# Nanobody variants against a Panacea domain protein

The target is the antitoxin SocA-like Panacea domain-containing protein from Bacillota.

Target sequence: MYSAKELSKYIINKCTIDEEYISNLQLQKILFYIQEYYLKKEKRAIFADEIYAWQFGPVVPEVYYEFCGYGAMPIYNEYNVEIDNEDRRIIDNIIEAKRAMKPWQLVEETHKKNGAWDRVYNQGRGNKQLIPIEYIEEY

Starting nanobody (VHH), numbered sequentially along the chain: QLQLVESGGGLVQAGGSMRLSCAASGSLRGLMMGWHRQAPGKQRELVAAIGGGEMLYDDSVKGRFTISRDNTKNTVYLQMNSLKVEDTAVYYCARFEFSGATTYDYWGQGTQVTVSS

Computed backbone of the complex, before any changes:
């Protein structure tokens, strides 16, 4: 199991080396999709950090604040973070698929009706509330 | 009903800067607001959006455009720097909703931005 910060640094490093940079908002969505994959397919969390329902979709706040200095700019940085070969294959495929999407399409996907985010956000009434891990696995 | 009026467009040389304004008839607090553009023969596309502290940009404008909001003036801005000929379009201000099953868009009349080489 990794921290969300470790995974975020791995994601940023891969995108930097590939010269296909991403913003903090894209990073948050990619983290959400990685966690969703493991919860649904592997029946386990890949990171323990909690995910919250913000207006533009799911966010890991500690990771958001780590990179908020970039604002909405692309993040450029190299990191030395090691990921197990089996996890790397899965995570790389998700990164490559999701970073190719337009940022608003990522937001729209996370906002799907009756999905994990939508059930918590509840038309704004649940703004910045926790998204239970069980919602992410089930919905 | 929220009314949106865009202004600030015009002719500018490539590499130049321009600031668009979107004046709203009511409060923008808590609303997701955005700028879209439509180039001749192309579909209208989202350029930038702003919510309750978060901003989103299309990859084509990331690092060059900045969306901002002044809630006391009920106004949304788009600062456009390092303009390219490809940025030539009619720019529209809009209100977004992605919550639930329905997306509601309120549009202004648009403002023309022309970038000459």
């Amino acid at each position: 199991m990794y921290s969300a910060k470790e995974l975020s640094k791995y994601i940023i490093n891969k995108c930097t080396i590939d010269e296909e940079y991403i913003s903090n908002l894209q990073l948050q969505k990619i983290l959400f999709y990685i966690q969703e994959y493991y919860l649904k397919k592997e029946k386990r969390a890949i990171f323990a950090d909690e995910i919250y329902a913000w207006q533009f979709g799911p966010v890991v706040p500690e990771v958001y604040y780590e990179f908020c200095g970039y604002g909405a700019m692309p993040i450029y940085n190299e990191y030395n973070v090691e990921i197990d070969n089996e996890d790397r294959r899965i995570i790389d495929n998700i990164i490559e698929a999701k970073r190719a999407m337009k940022p608003w399409q990522l937001v729209e996907e996370t906002h799907k009706k009756n999905g994990a985010w939508d059930r918590v956000y509840n038309q704004g009434r649940g703004n910045k509330q926790l998204i239970p891990i069980e919602y992410i696995e089930e919905y | 009903q929220l009314q949106l009026v865009e202004s600030g467009g015009g002719l500018v040389q490539a590499g130049g800067s321009m600031r668009l304004s979107c004046a709203a008839s009511g409060s923008l607090r808590g609303l997701m607001m955005g700028w879209h553009r439509q180039a001749p023969g192309k579909q209208r596309e989202l350029v930038a959006a702003i919510g309750g502290g978060e901003m989103l940009y299309d990859d084509s404008v990331k690092g060059r455009f900045t969306i901002s909001r002044d809630n006391t003036k009920n106004t949304v801005y788009l600062q456009m720097n390092s303009l390219k000929v490809e940025d030539t379009a009619v720019y529209y201000c809009a209100r977004f909703e992605f919550s639930g099953a329905t997306t509601y868009d309120y549009w202004g009349q648009g403002t023309q931005v022309t970038v000459s080489s």

All structures and effects described here come from computation, not from experiment.

## CDR2 and CDR3 around the target's aromatic loop

According to the structural model, E54V/A101E decreases binding to the target. In the starting binder, E54 in CDR2 lies against target W54 and F56 and hydrogen-bonds to the F56 backbone, while A101 in CDR3 has no stable contact. The variant cannot be placed reliably. Valine cannot form that side-chain hydrogen bond, which may matter, but the two edits are not separated.

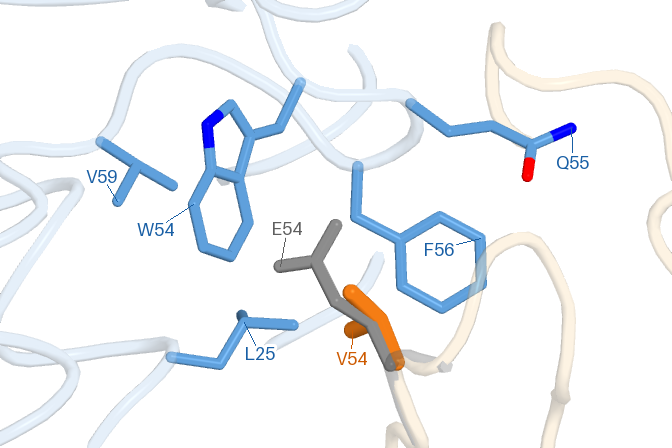
E54V overlaid on the earlier pose near target W54, Q55 and F56, with the old side chain gray, the new one orange and target residues blue. These views use one predicted model apiece and draw its polar contacts as dashes; the text goes by what most predictions agree on, which may be fewer bonds.

For the binder carrying L56I/D58M/A101E, predicted association is disfavored relative to the parent sequence, which is still the starting design. Binder L56 originally nestles among target L25, F56, P103, W104 and V107, and binder D58 forms a salt bridge with target K102. No dependable pose emerges for the variant. Poorer packing or the lost charge could be responsible, as could A101E, which both designs share.

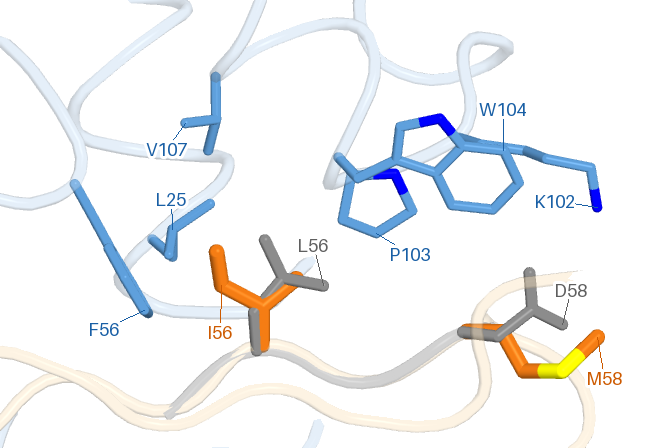
L56I/D58M overlaid on the earlier pose, with target L25, F56, K102 and W104.

The A49L/M55L variant is predicted to bind about as well as the parent sequence. Binder L49 packs against target F56, which alanine only grazes, while L55, like methionine, just brushes target L25, F56 and A72. The added packing brings no evident gain, and neither edit is kept.

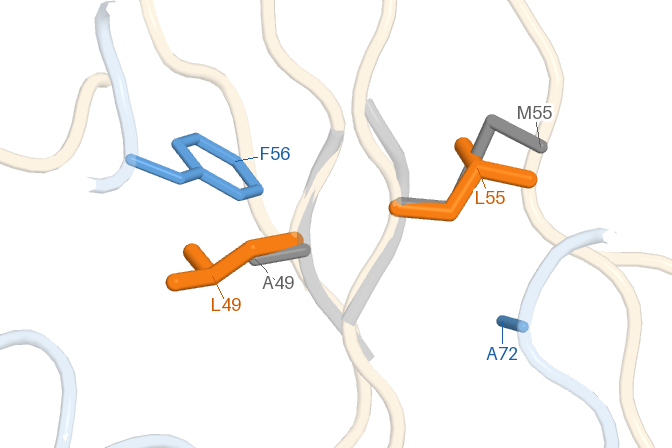
A49L/M55L beside target F56 and A72.

For binding to the target, G52D is predicted to be beneficial. Binder residue 52 makes a backbone hydrogen bond to target Q55 both before and after, so the contacts do not explain the gain. Aspartate may restrain a flexible part of CDR2 or suit the polar surroundings. G52D enters the parent sequence.

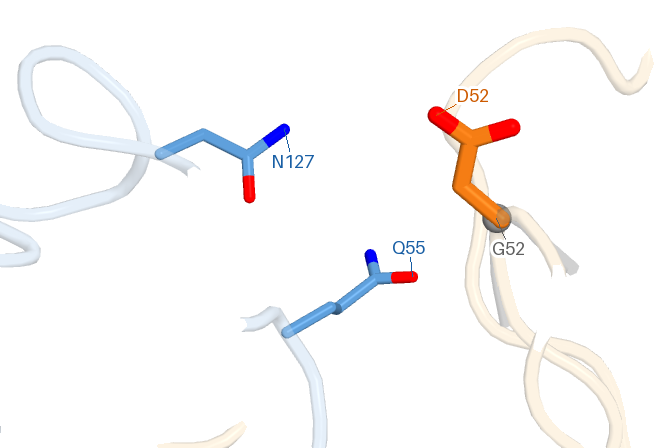
G52D beside target Q55 and N127.

The G53L variant's modelled affinity probably rises above that of the parent sequence. Where glycine only skims target Y64, leucine rests against target W54. Binder D52 also gains packing against target Q55, although binder E54 loses its hydrogen bond to the target F56 backbone. Covering an aromatic ring with a hydrophobic side chain plausibly outweighs that loss, and G53L is retained.

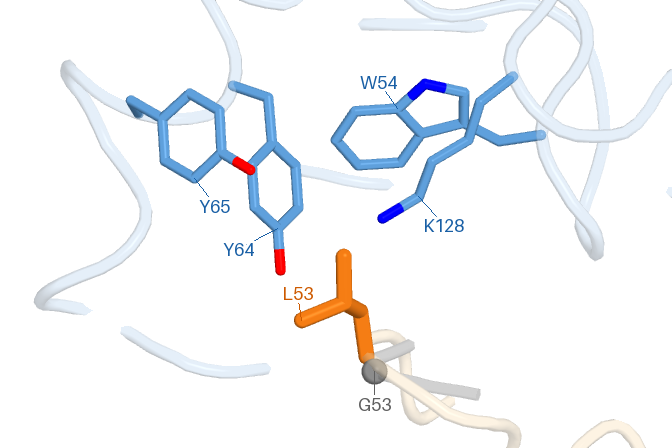
G53L with target W54, Y64, Y65 and K128.

For A101H, the prediction in short is likely no change. Binder A101 has marginal contact with target E108, and histidine finds no lasting partner, consistent with a position at the edge of the interface. The edit is dropped.

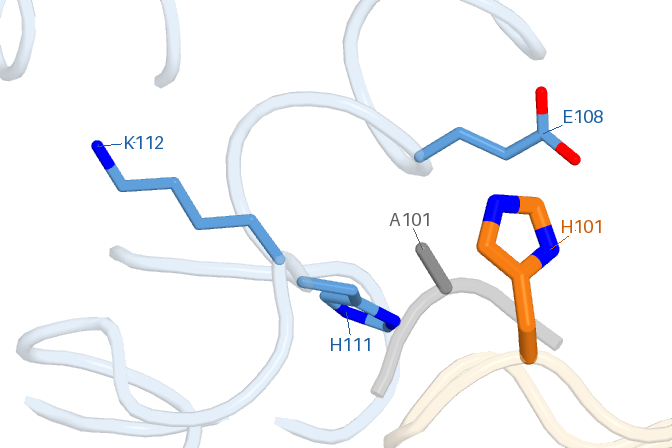
A101H near target E108, H111 and K112.

According to the structural model, D52E leaves binding essentially unaffected. Glutamate preserves the backbone hydrogen bond to target Q55 and trades packing against that residue for a salt bridge with target K128. These changes may offset each other, and the parent sequence keeps D52.

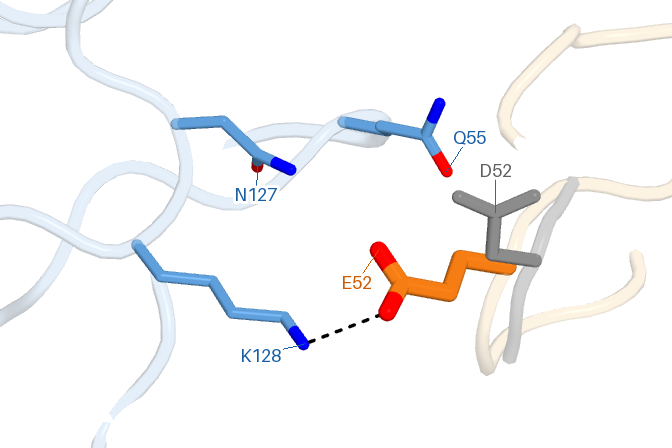
D52E with target Q55, N127 and K128.

## Binder positions 54 in CDR2 and 100 in CDR3

For the binder carrying E54W, computed association is strongly disfavored relative to the parent sequence. Glutamate lies against target W54 and F56, whereas the new tryptophan spreads over target N24, L25, Q28, F56, V59 and Y64. Binder L53 also gains a backbone hydrogen bond to target Y64. The wider contact apparently cannot compensate for the added bulk or lost charge, and the edit is rejected.

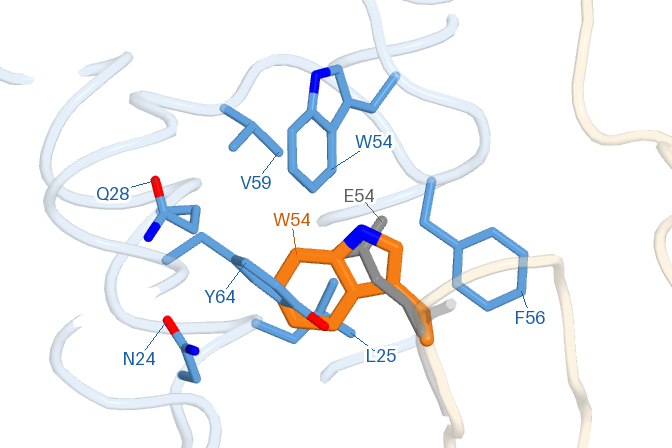
E54W among target N24, L25, Q28, W54, F56, V59 and Y64.

The G100D variant is modelled as comparable to the parent sequence in binding. Binder G100 lightly touches target H111, K112 and K113, yet aspartate forms no stable contact, even with the lysines. Binder L56 gains packing against target F56 without an overall benefit, so G100 stays.

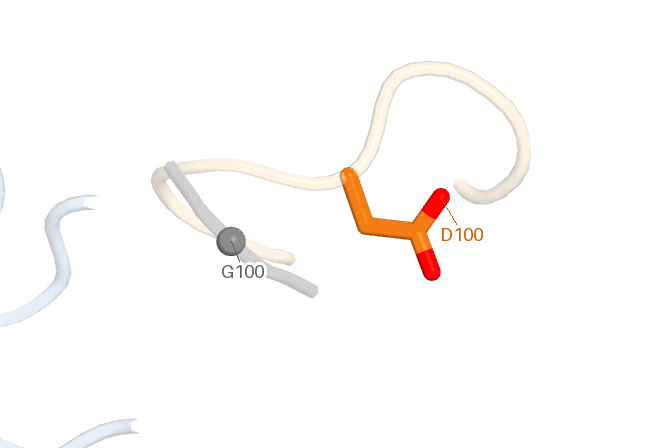
G100D with the earlier binder overlaid on the new pose and no target residue close enough to draw.

For predicted binding, E54I is highly detrimental. Isoleucine keeps contact with target W54 and F56 and adds Y64, while binder K62 in the framework loses its packing against target P74. Because local packing survives, the missing carboxylate is a plausible cause. The parent sequence is unchanged.

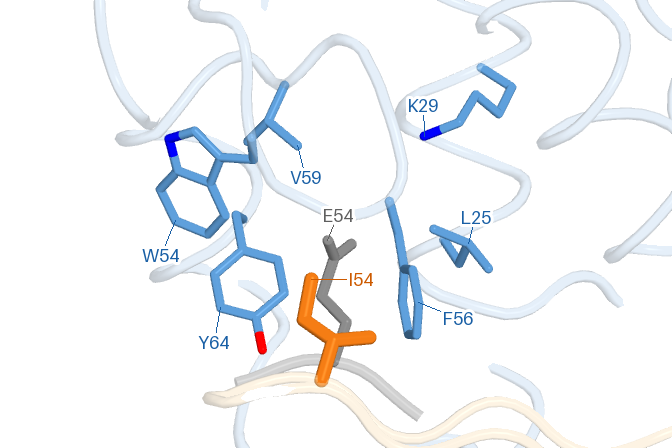
E54I with target K29, W54, F56 and Y64.

The E54H variant's computed affinity probably sinks far below that of the parent sequence. The model gives no reliable pose to compare with glutamate's packing against target W54 and F56. Histidine, isoleucine, tryptophan and the earlier valine differ in shape but all lack a negative charge, suggesting that this site near target K29 prefers an acid. Binder E54 is kept.

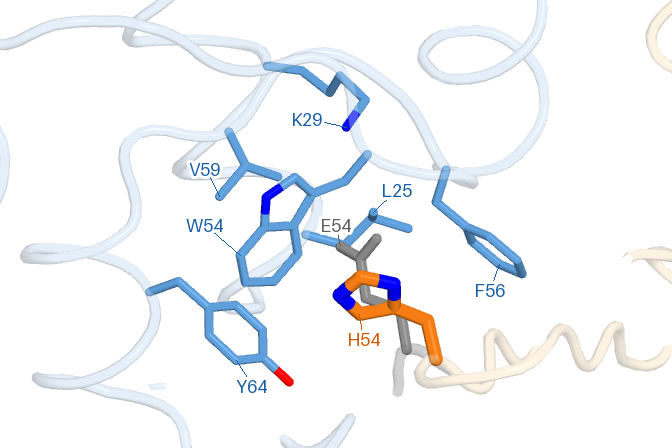
E54H with target K29, W54, F56 and Y64.

## CDR1 and its neighboring loops

For M32P, the prediction in short is likely better binding. Proline sits against target Q55 and F56, as methionine does. Elsewhere, binder D52 gains a hydrogen bond to target N127 and a salt bridge with target K128, and binder L53 gains a backbone hydrogen bond to target Y64. Binder F98 loses its packing against target V107. The rigid proline may settle the loops in a way that helps CDR2 engage, and it is carried forward.

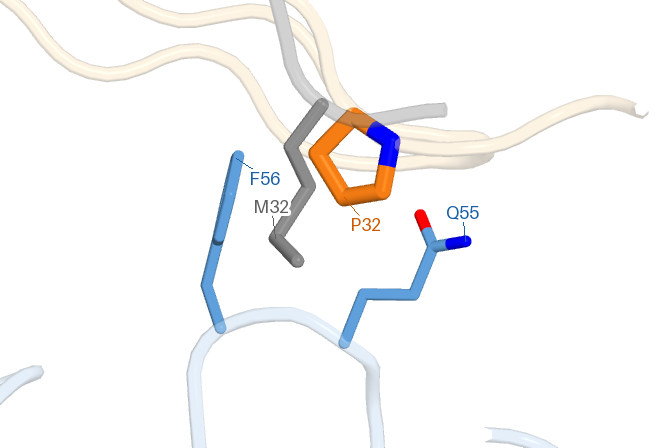
M32P beside target Q55 and F56.

According to the structural model, L28I/M55I increases binding. Binder residue 28 has no persistent target contact in either form. Binder I55 packs against target A72, replacing methionine's glancing contacts with target L25, F56 and A72. This firmer hydrophobic contact is a possible explanation, but an indirect effect of L28I cannot be excluded. Both edits join the parent sequence.

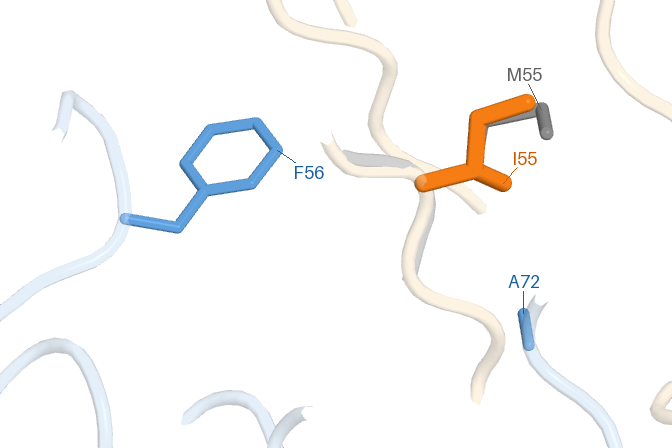
M55I beside target F56 and A72.

For the binder carrying G30S/I50V, predicted association is on par with the parent sequence. Binder S30 keeps glycine's backbone hydrogen bond to target Q55, an interaction that needs no side chain. Binder V50, like isoleucine, only grazes target F56. Neither edit is adopted.

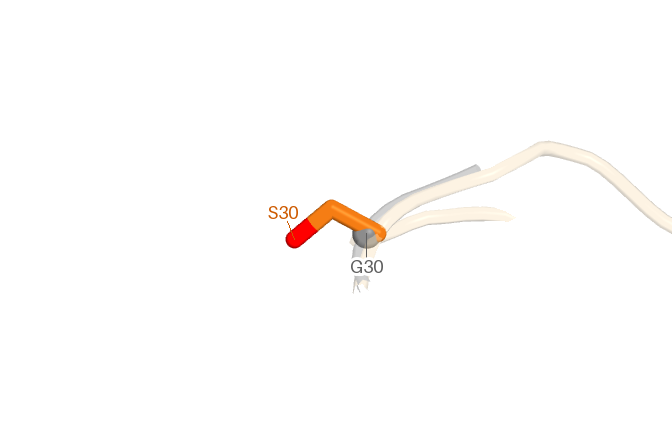
G30S, with no target residue close enough to draw.

The L31E/A101G/D105V variant is predicted to be a stronger binder than the parent sequence. Binder residue 31 goes from no stable contact to brushing target Q55. Binder G101 extends alanine's light contact with target H111 to K112, K113 and D118, and binder residue 105 remains unengaged.

Elsewhere, binder E54 gains packing against target L25 and a salt bridge with target K29. Binder S99 loses its packing against target Q123, and binder G100 loses a backbone hydrogen bond to target D118. The benefit may therefore be indirect, through better seating of E54, and cannot be assigned to one edit. All three are kept.

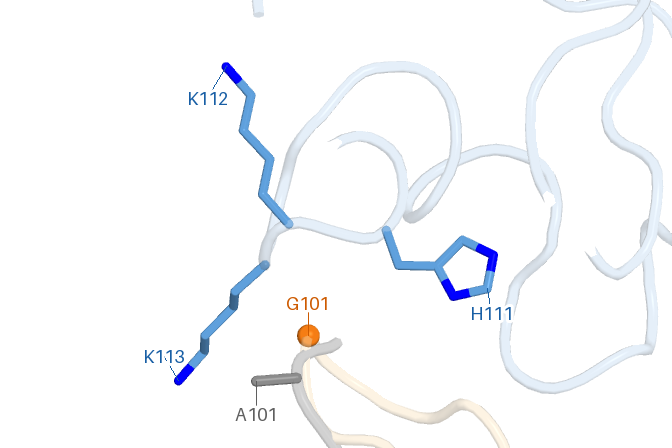
A101G near target H111, K112 and K113.

## The whole interface

The best design carries L28I/L31E/M32P/G52D/G53L/M55I/A101G/D105V. It is predicted to bind far better than the start, and its interface is modelled with confidence.

Best sequence: QLQLVESGGGLVQAGGSMRLSCAASGSIRGEPMGWHRQAPGKQRELVAAIGDLEILYDDSVKGRFTISRDNTKNTVYLQMNSLKVEDTAVYYCARFEFSGGTTYVYWGQGTQVTVSS

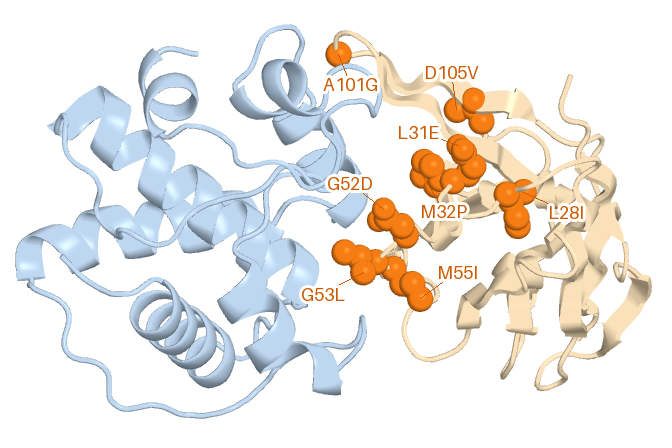
The final complex, with the target pale blue, the binder pale orange and side chains that differ from the start as orange spheres.

The predictions favor a binder that surrounds the target's W54, Q55 and F56 loop, with CDR2 supplying much of the contact. The clearest preference is glutamate at binder position 54, which combines packing against aromatic residues with a salt bridge to target K29. Beside it, they favor an acid at 52 facing target K128 and leucine at 53 against target W54. In CDR1, proline is preferred at 32, while position 30 contributes through its backbone.

Hydrophobic side chains complete the modelled interface. Binder I55 and Y57 cover target A72, and binder L46, L56, F96 and F98 gather around target W104, with F98 also reaching target F56, H111, W117 and Y121.

The predictions argue most strongly against replacing binder E54 with an uncharged side chain, even one that touches more of the target. They also disfavor the combination L56I/D58M/A101E, and show no benefit from aspartate at 100 or histidine at 101 on the edge of the interface.